Researcher: The target is a DUF2958 domain-containing protein from Desulfovibrionaceae: MTTKSKGLVPRMPRLYETEDTPADEKLIWAHFFFGDSHWYAAEFDGKDTFFGYAVLNGDMMNSEWGYFSLAELTELKVGPFVVCVEDGWRVREFKEVMSERHGGGWNG

The starting binder is a nanobody, numbered sequentially along its chain: EVQLVESGGGVVQPGGSLRLSCAASGFIFSSSAMYWYRQAAGIERELIAAINQDGYPQFVDSVKGRFTISRDNSENTMYLQMNSLRAEDTGLYYCARLRIRGGGIPRTSDIEFSWGQGTLVTVSS

Here is the predicted structure of the unmutated complex.
Amino acid sequence: MTTKSKGLVPRMPRLYETEDTPADEKLIWAHFFFGDSHWYAAEFDGKDTFFGYAVLNGDMMNSEWGYFSLAELTELKVGPFVVCVEDGWRVREFKEVMSERHGGGWNG
Amino acid sequence: EVQLVESGGGVVQPGGSLRLSCAASGFIFSSSAMYWYRQAAGIERELIAAINQDGYPQFVDSVKGRFTISRDNSENTMYLQMNSLRAEDTGLYYCARLRIRGGGIPRTSDIEFSWGQGTLVTVSS
Repeated sequence: MTTKSKGLVPRMPRLYETEDTPADEKLIWAHFFFGDSHWYAAEFDGKDTFFGYAVLNGDMMNSEWGYFSLAELTELKVGPFVVCVEDGWRVREFKEVMSERHGGGWNG
Repeated sequence: EVQLVESGGGVVQPGGSLRLSCAASGFIFSSSAMYWYRQAAGIERELIAAINQDGYPQFVDSVKGRFTISRDNSENTMYLQMNSLRAEDTGLYYCARLRIRGGGIPRTSDIEFSWGQGTLVTVSS
């Protein structure tokens, strides 16, 4: 697991590297999820901090771009259930991801 | 306001089966993960099963292979099919909805539950 994570993480843009790319066109490199909560990562500092899009509790109205921590995601659990990383993730533009997974209605 | 109503509990012999239902209202059911917990006398509630908005199930080891979980989004209802029941499955069964409070930084202490009243399952010979 650690070796695969290293292979995926180094290819993601560093923080601020996509600042000139419109939000809808930013590539999403990873999908973390826990129940009906989702974190879509676009940038990573190489250690702990992602920049990406969070949907908490299935609530698209309050979904937003922002920063989230790998360590804090790792600590989130209910019983044996933890935050998962989607296997086989296909890197693609944010608007495509949101249309496929949430039916549109995201905040630009 | 969130409301969860469990039903389908009863008395059954070991090896028997029961199907529990959880009728939900007060939130968008089709976009929510849902959970089953149980509580035996003198013990804390324990998580036993979950189902995400896409119908993907998760189970704790003690019920894997014996219980299945499903949802019907058109009826706002979740189900738990319990087979090969054992005496240790006796307890009060709750459905639950879980929310993460606050912004985009998740912490276990920020988890809130909405609970039903429970439905009693008794497995006895």

Modeller: All structures and changes in binding here are predictions, not measurements.

Researcher: The first trial changes the binder's glutamine 53 to aspartate. In the CDR2 loop, the glutamine hydrogen-bonds to target His38. Is the mutation likely to make the binder stickier?

Modeller: Yes, it is predicted to be far stickier, and this becomes the working design. Asp53 still bonds to His38 and also rests against target Asp36, while binder Asn52 gains contact with target Gly35. The shorter side chain may draw the loop closer, with its carboxylate a good partner for histidine.

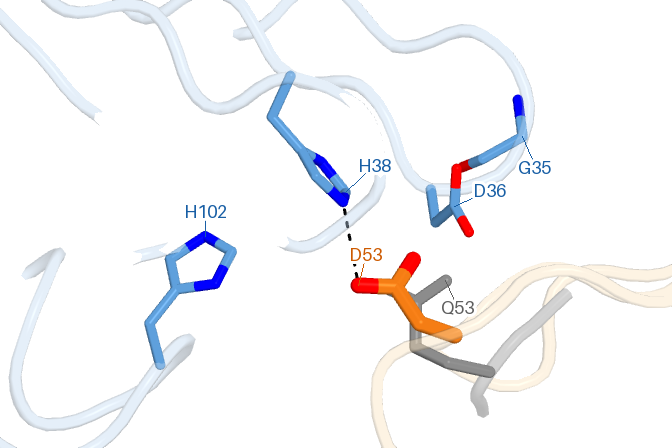
Glutamine 53 to aspartate near target Gly35, Asp36, His38 and His102, with the old side chain gray, the new one orange and target residues blue. Only one of the repeated predictions is pictured each time, with dashes for its possible hydrogen bonds; the description keeps to bonds found in a majority of the models.

Researcher: In the binder's CDR3 loop, Gly102 grazes target Leu56. How does glycine 102 to aspartate change binding?

Modeller: It leaves predicted binding about as is, so glycine stays. The aspartate also only grazes Leu56, and its charge probably remains in water. Binder Leu98 loses contact with target Phe34 at no evident cost.

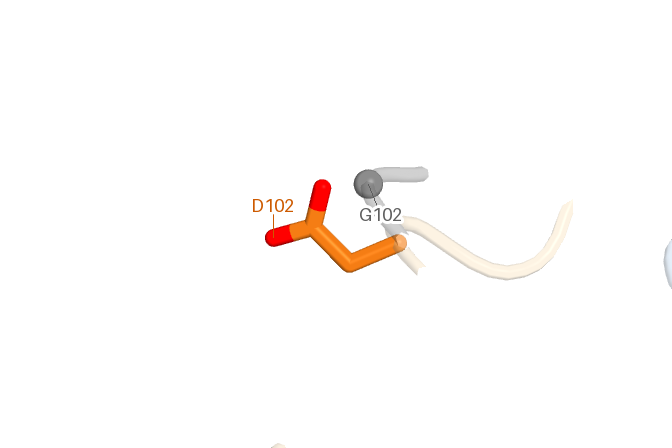
Glycine 102 to aspartate, with no target residue near enough to draw.

Researcher: Leu98, also in CDR3, lies against target Phe34 and Val78. What happens to affinity with leucine 98 to isoleucine?

Modeller: Predicted affinity falls, and leucine is kept. Ile98 only skims target Asp36, Asn57 and Val78. Both side chains are hydrophobic, but isoleucine branches nearer the backbone and may reach this greasy patch less well.

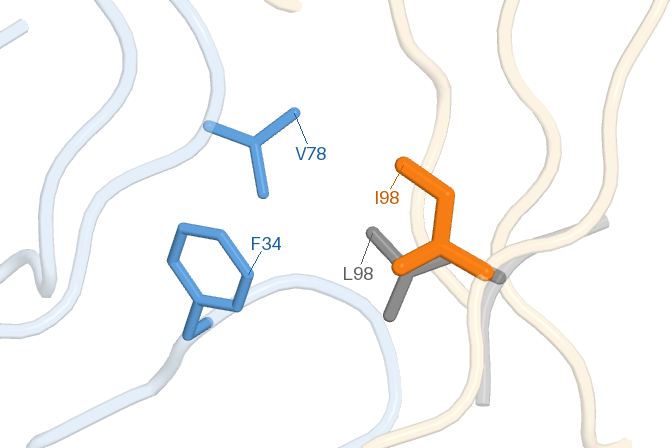
Leucine 98 to isoleucine, with target Phe34 and Val78.

Researcher: Binder Asn52 in CDR2 sits against target Gly35. Does asparagine 52 to methionine strengthen or weaken the complex?

Modeller: It greatly weakens the modelled complex, so asparagine remains. Methionine still meets Gly35, and binder Ile100 gains target Trp39, but binder Leu47, Asp53 and Leu98 lose their packing against target Val78, Asp36 and Phe34, respectively. A longer side chain without the polar amide may unsettle how the binder sits.

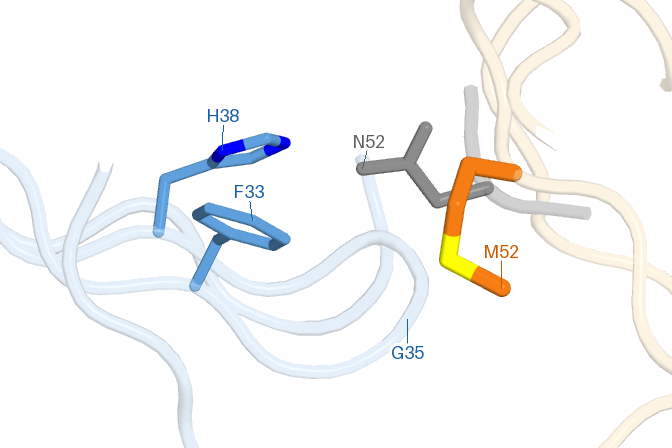
Asparagine 52 to methionine, with target Phe33, Gly35 and His38.

Researcher: Phe113 in CDR3 just brushes target Val78. Is phenylalanine 113 to histidine an improvement over the working design?

Modeller: Yes, a predicted improvement, and it is carried forward. His113 has no lasting contact with the target, and binder Leu98 loses target Phe34, so the contacts don't explain the gain.

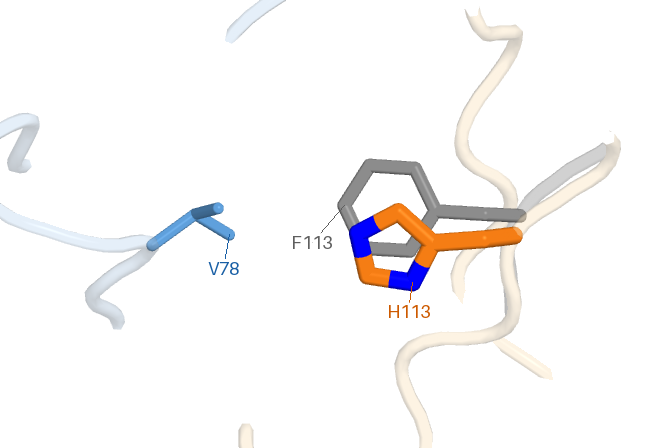
Phenylalanine 113 to histidine, with target Val78.

Researcher: Gln58 in CDR2 leans on target Phe81. If glutamine 58 to aspartate were the only difference, would binding remain the same?

Modeller: No, it would be expected to decrease sharply, so glutamine stays. Asp58 still meets Phe81 and binder Ser31 gains target Gly58, but binder Asn52 loses a hydrogen bond that the working design makes to the backbone of target Gly35. A short, charged group probably suits the aromatic ring less than a neutral amide does.

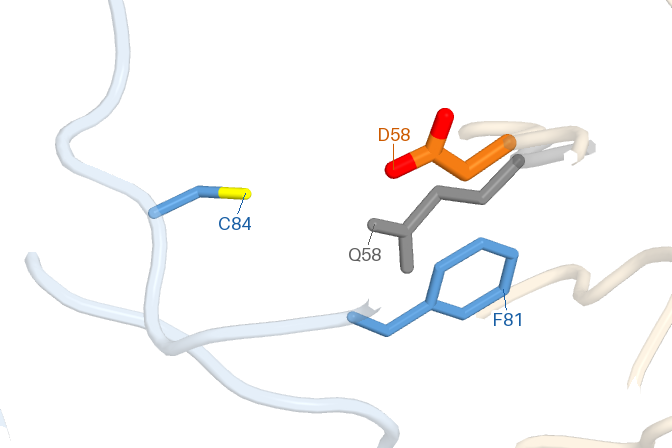
Glutamine 58 to aspartate, with target Phe81 and Cys84.

Researcher: Two CDR2 mutations come together: aspartate 54 to leucine and proline 57 to isoleucine. Asp54 lightly touches target His31, His38 and Arg101, while Pro57 has no consistent contact. Is the pair likely to make the binder stickier?

Modeller: Yes, stickier by prediction, and both join the working design. Leu54 settles against target His38 and Arg101, perhaps covering the ring and the arginine's hydrocarbon stretch. Ile57 finds no regular partner, though replacing proline could relax the backbone. Neither mutation can be credited alone.

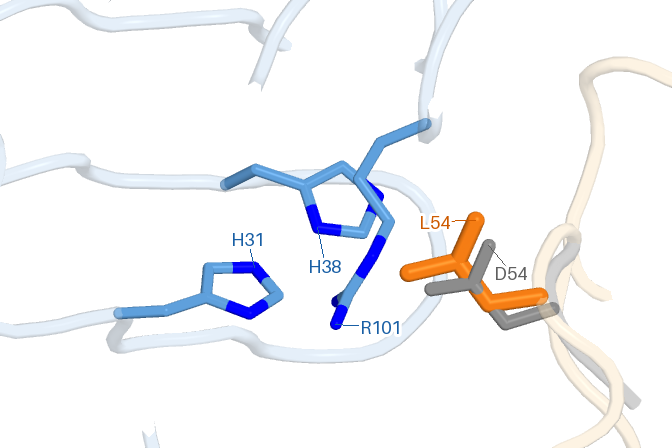
Aspartate 54 to leucine, with target His31, His38 and Arg101.

Researcher: Another trial pairs serine 31 to threonine in CDR1 with arginine 99 to glutamate in CDR3. Ser31 skims target Asp36, Asn57 and Gly58, and Arg99 rests on Asn57. How does binding change?

Modeller: Computed binding stays about level, and neither is adopted. Thr31 sits against target Gly58, Glu99 keeps the Asn57 contact, and binder Ile111 picks up target Phe34. Added contacts need not bring a gain.

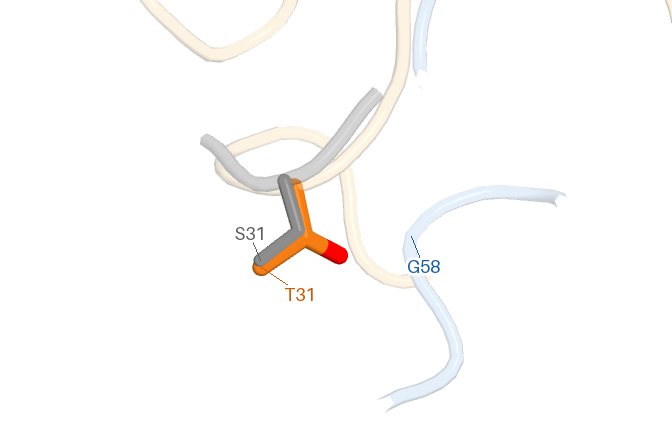
Serine 31 to threonine, with target Gly58.

Researcher: Ala33 in CDR1 nestles against target Gly35 and Asp36, and its backbone hydrogen-bonds to Asp36. Describe the change in affinity from alanine 33 to asparagine.

Modeller: Predicted affinity falls steeply, so alanine is retained. Asn33 keeps those interactions and binder Ile100 gains target Trp39, so no lost contact accounts for the drop. The larger, polar side chain may crowd the target loop or be buried without suitable partners.

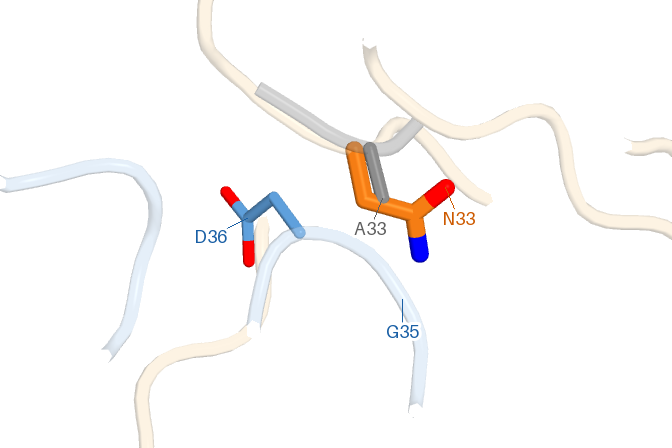
Alanine 33 to asparagine, with target Gly35 and Asp36.

Researcher: Gly104 in CDR3 has only a glancing contact with target Leu56. Does glycine 104 to proline strengthen or weaken the complex?

Modeller: It is predicted to do neither, and glycine stays. Pro104 brushes target Trp39, Leu56 and Glu64. The loop seems to accept a stiffer backbone here without profiting from it.

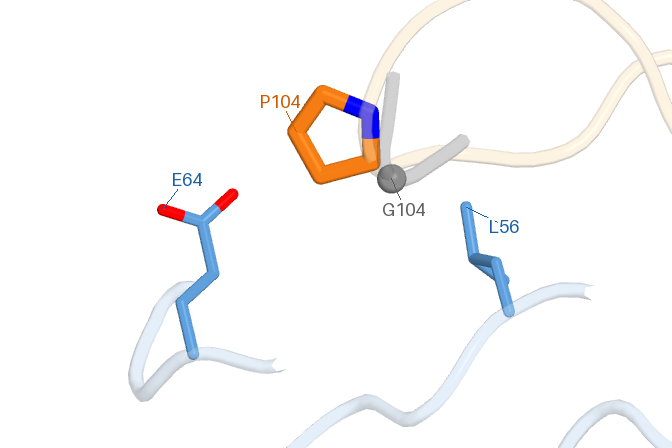
Glycine 104 to proline, with target Leu56 and Glu64.

Researcher: Pro106 in CDR3 fits against target Trp39 and Leu76. Does proline 106 to lysine improve on the working design?

Modeller: No, it is predicted to be on par, and is not kept. Lys106 gives up that packing and merely grazes target Glu72, while binder Thr108 loses its hydrogen bond to the backbone of target Lys77. The contacts leave it unclear why this costs so little.

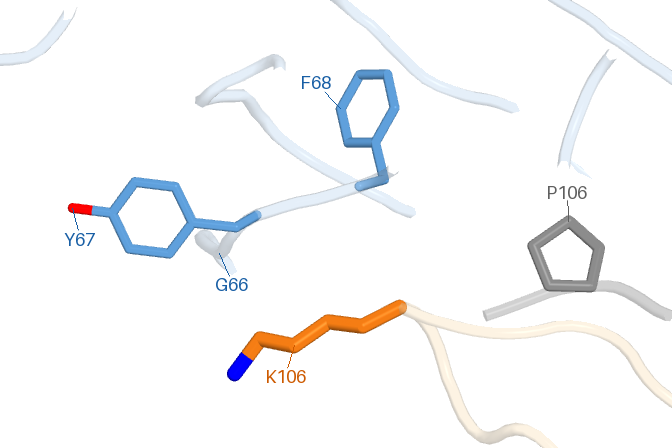
Proline 106 to lysine, with the old binder overlaid on the new pose near target Gly66, Tyr67 and Phe68.

Researcher: If that same ring, on target Trp39 and Leu76, were replaced through proline 106 to asparagine, would binding remain the same?

Modeller: Yes, modelled binding would be about the same, so proline again stays. The Asn106 backbone hydrogen-bonds to target Glu72, but binder Ile105 leaves Glu72 and binder Thr108 loses its bond to target Lys77. Both replacements suggest that this stretch can rearrange cheaply.

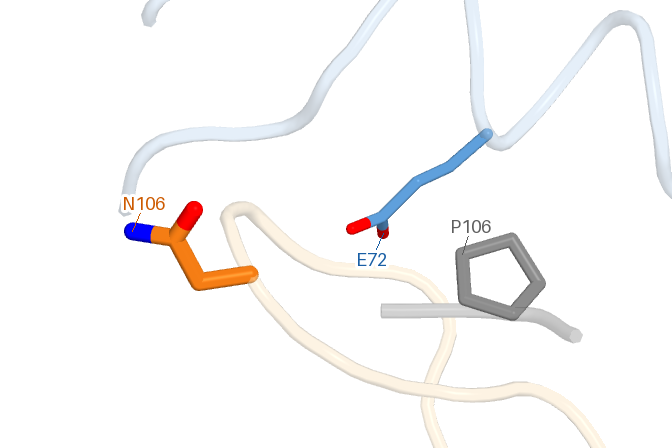
Proline 106 to asparagine, with the old binder overlaid on the new pose near target Glu72.

Researcher: Back at binder Arg99, which rests on target Asn57, is arginine 99 to threonine likely to make the binder stickier?

Modeller: No, binding is expected to be unchanged, and arginine remains. Thr99 still meets Asn57, and binder Ile111 gains target Phe34. The contact apparently needs neither arginine's length nor its charge.

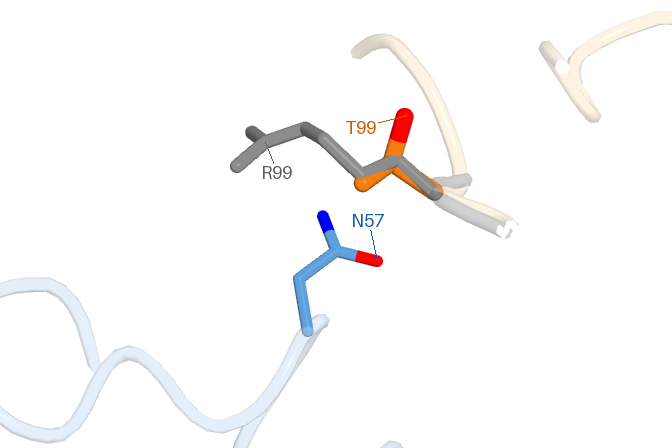
Arginine 99 to threonine, with target Asn57.

Researcher: In the working design, Arg107 of CDR3 only just reaches target Leu76. What does arginine 107 to tyrosine do to binding?

Modeller: It leaves predicted binding much as it is, and is not adopted. Tyr107 has no stable contact, and binder Thr108 again loses its bond to target Lys77. Probably neither the arginine nor that bond is essential.

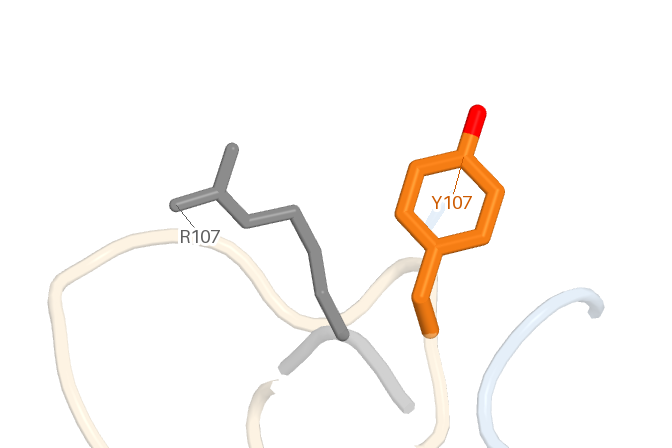
Arginine 107 to tyrosine, with the old binder overlaid on the new pose and no target residue near enough to draw.

Researcher: What about arginine 99 to glutamate on its own, where the binder's arginine meets target Asn57?

Modeller: Predicted affinity holds steady, and the working design is unchanged. Glu99 keeps that contact despite the reversed charge. This also suggests that the earlier pairing with serine 31 to threonine hides no large, cancelling effects.

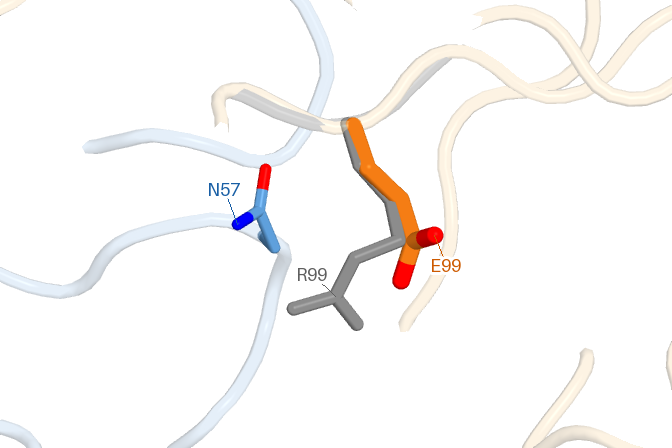
Arginine 99 to glutamate, with target Asn57.

Researcher: In CDR2, Ala50 touches target Phe81, and Leu54 lies on target His38 and Arg101. Do alanine 50 to phenylalanine and leucine 54 to tyrosine together strengthen or weaken the complex?

Modeller: They are predicted to weaken it greatly, and both are dropped. Phe50 still touches Phe81, while Tyr54 lies against target His31 and His38 and no longer on Arg101. The added bulk may push the surfaces out of register, but either mutation or both could be responsible.

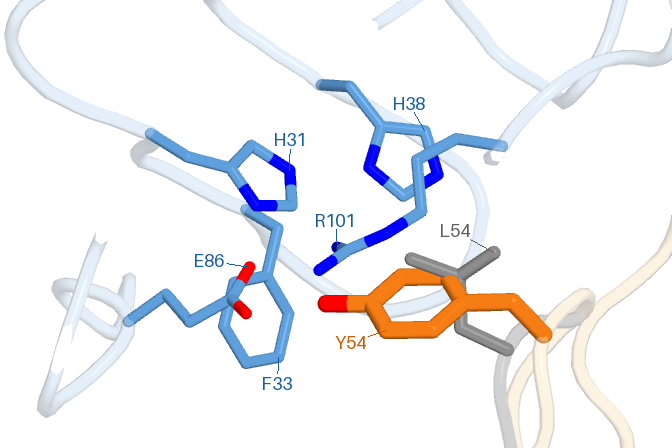
Leucine 54 to tyrosine, with target His31, Phe33, His38, Glu86 and Arg101.

Researcher: Which design ranks highest overall?

Modeller: The one combining glutamine 53 to aspartate, aspartate 54 to leucine, proline 57 to isoleucine and phenylalanine 113 to histidine. Its interface is modelled with confidence, and it is predicted to bind far better than the start: EVQLVESGGGVVQPGGSLRLSCAASGFIFSSSAMYWYRQAAGIERELIAAINDLGYIQFVDSVKGRFTISRDNSENTMYLQMNSLRAEDTGLYYCARLRIRGGGIPRTSDIEHSWGQGTLVTVSS

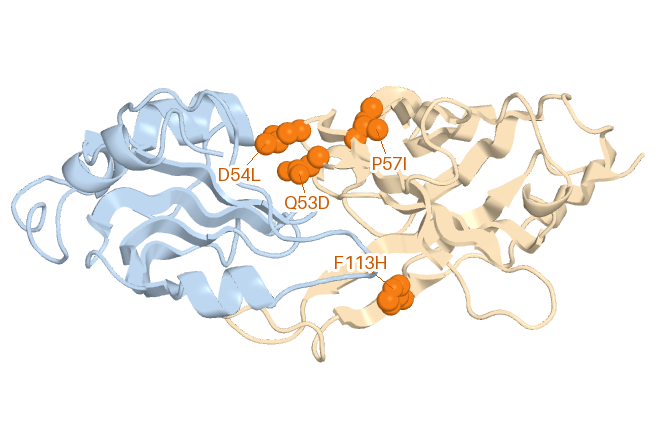
The whole final complex, with the target pale blue, the binder pale orange and side chains that differ from the start as orange spheres.

Researcher: What does this target want from a binder?

Modeller: The predictions favor a close fit around target Gly35, Asp36 and His38. The binder supplies a small Ala33 whose backbone bonds to Asp36, and short polar side chains, Asn52 and Asp53, that bond to the Gly35 backbone and His38. Beside them, leucine at binder position 54 covers target His38 and Arg101, though its benefit is seen only together with Ile57.

The hydrophobic patch around target Val78, Pro80 and Phe81 is met by uncharged binder residues: Leu47, Ala50, Gln58, Val60 and Leu98. Histidine is favored over phenylalanine at binder position 113, for unclear reasons.

On the binder, the predictions disfavor asparagine at 33, methionine at 52, aspartate at 58, isoleucine at 98, and aromatic rings at 50 and 54 together. Positions 99, 102, 104, 106 and 107 tolerate the replacements tried without gain, so the predictions favor leaving freedom there while protecting the fit of Ala33, CDR2 and Leu98.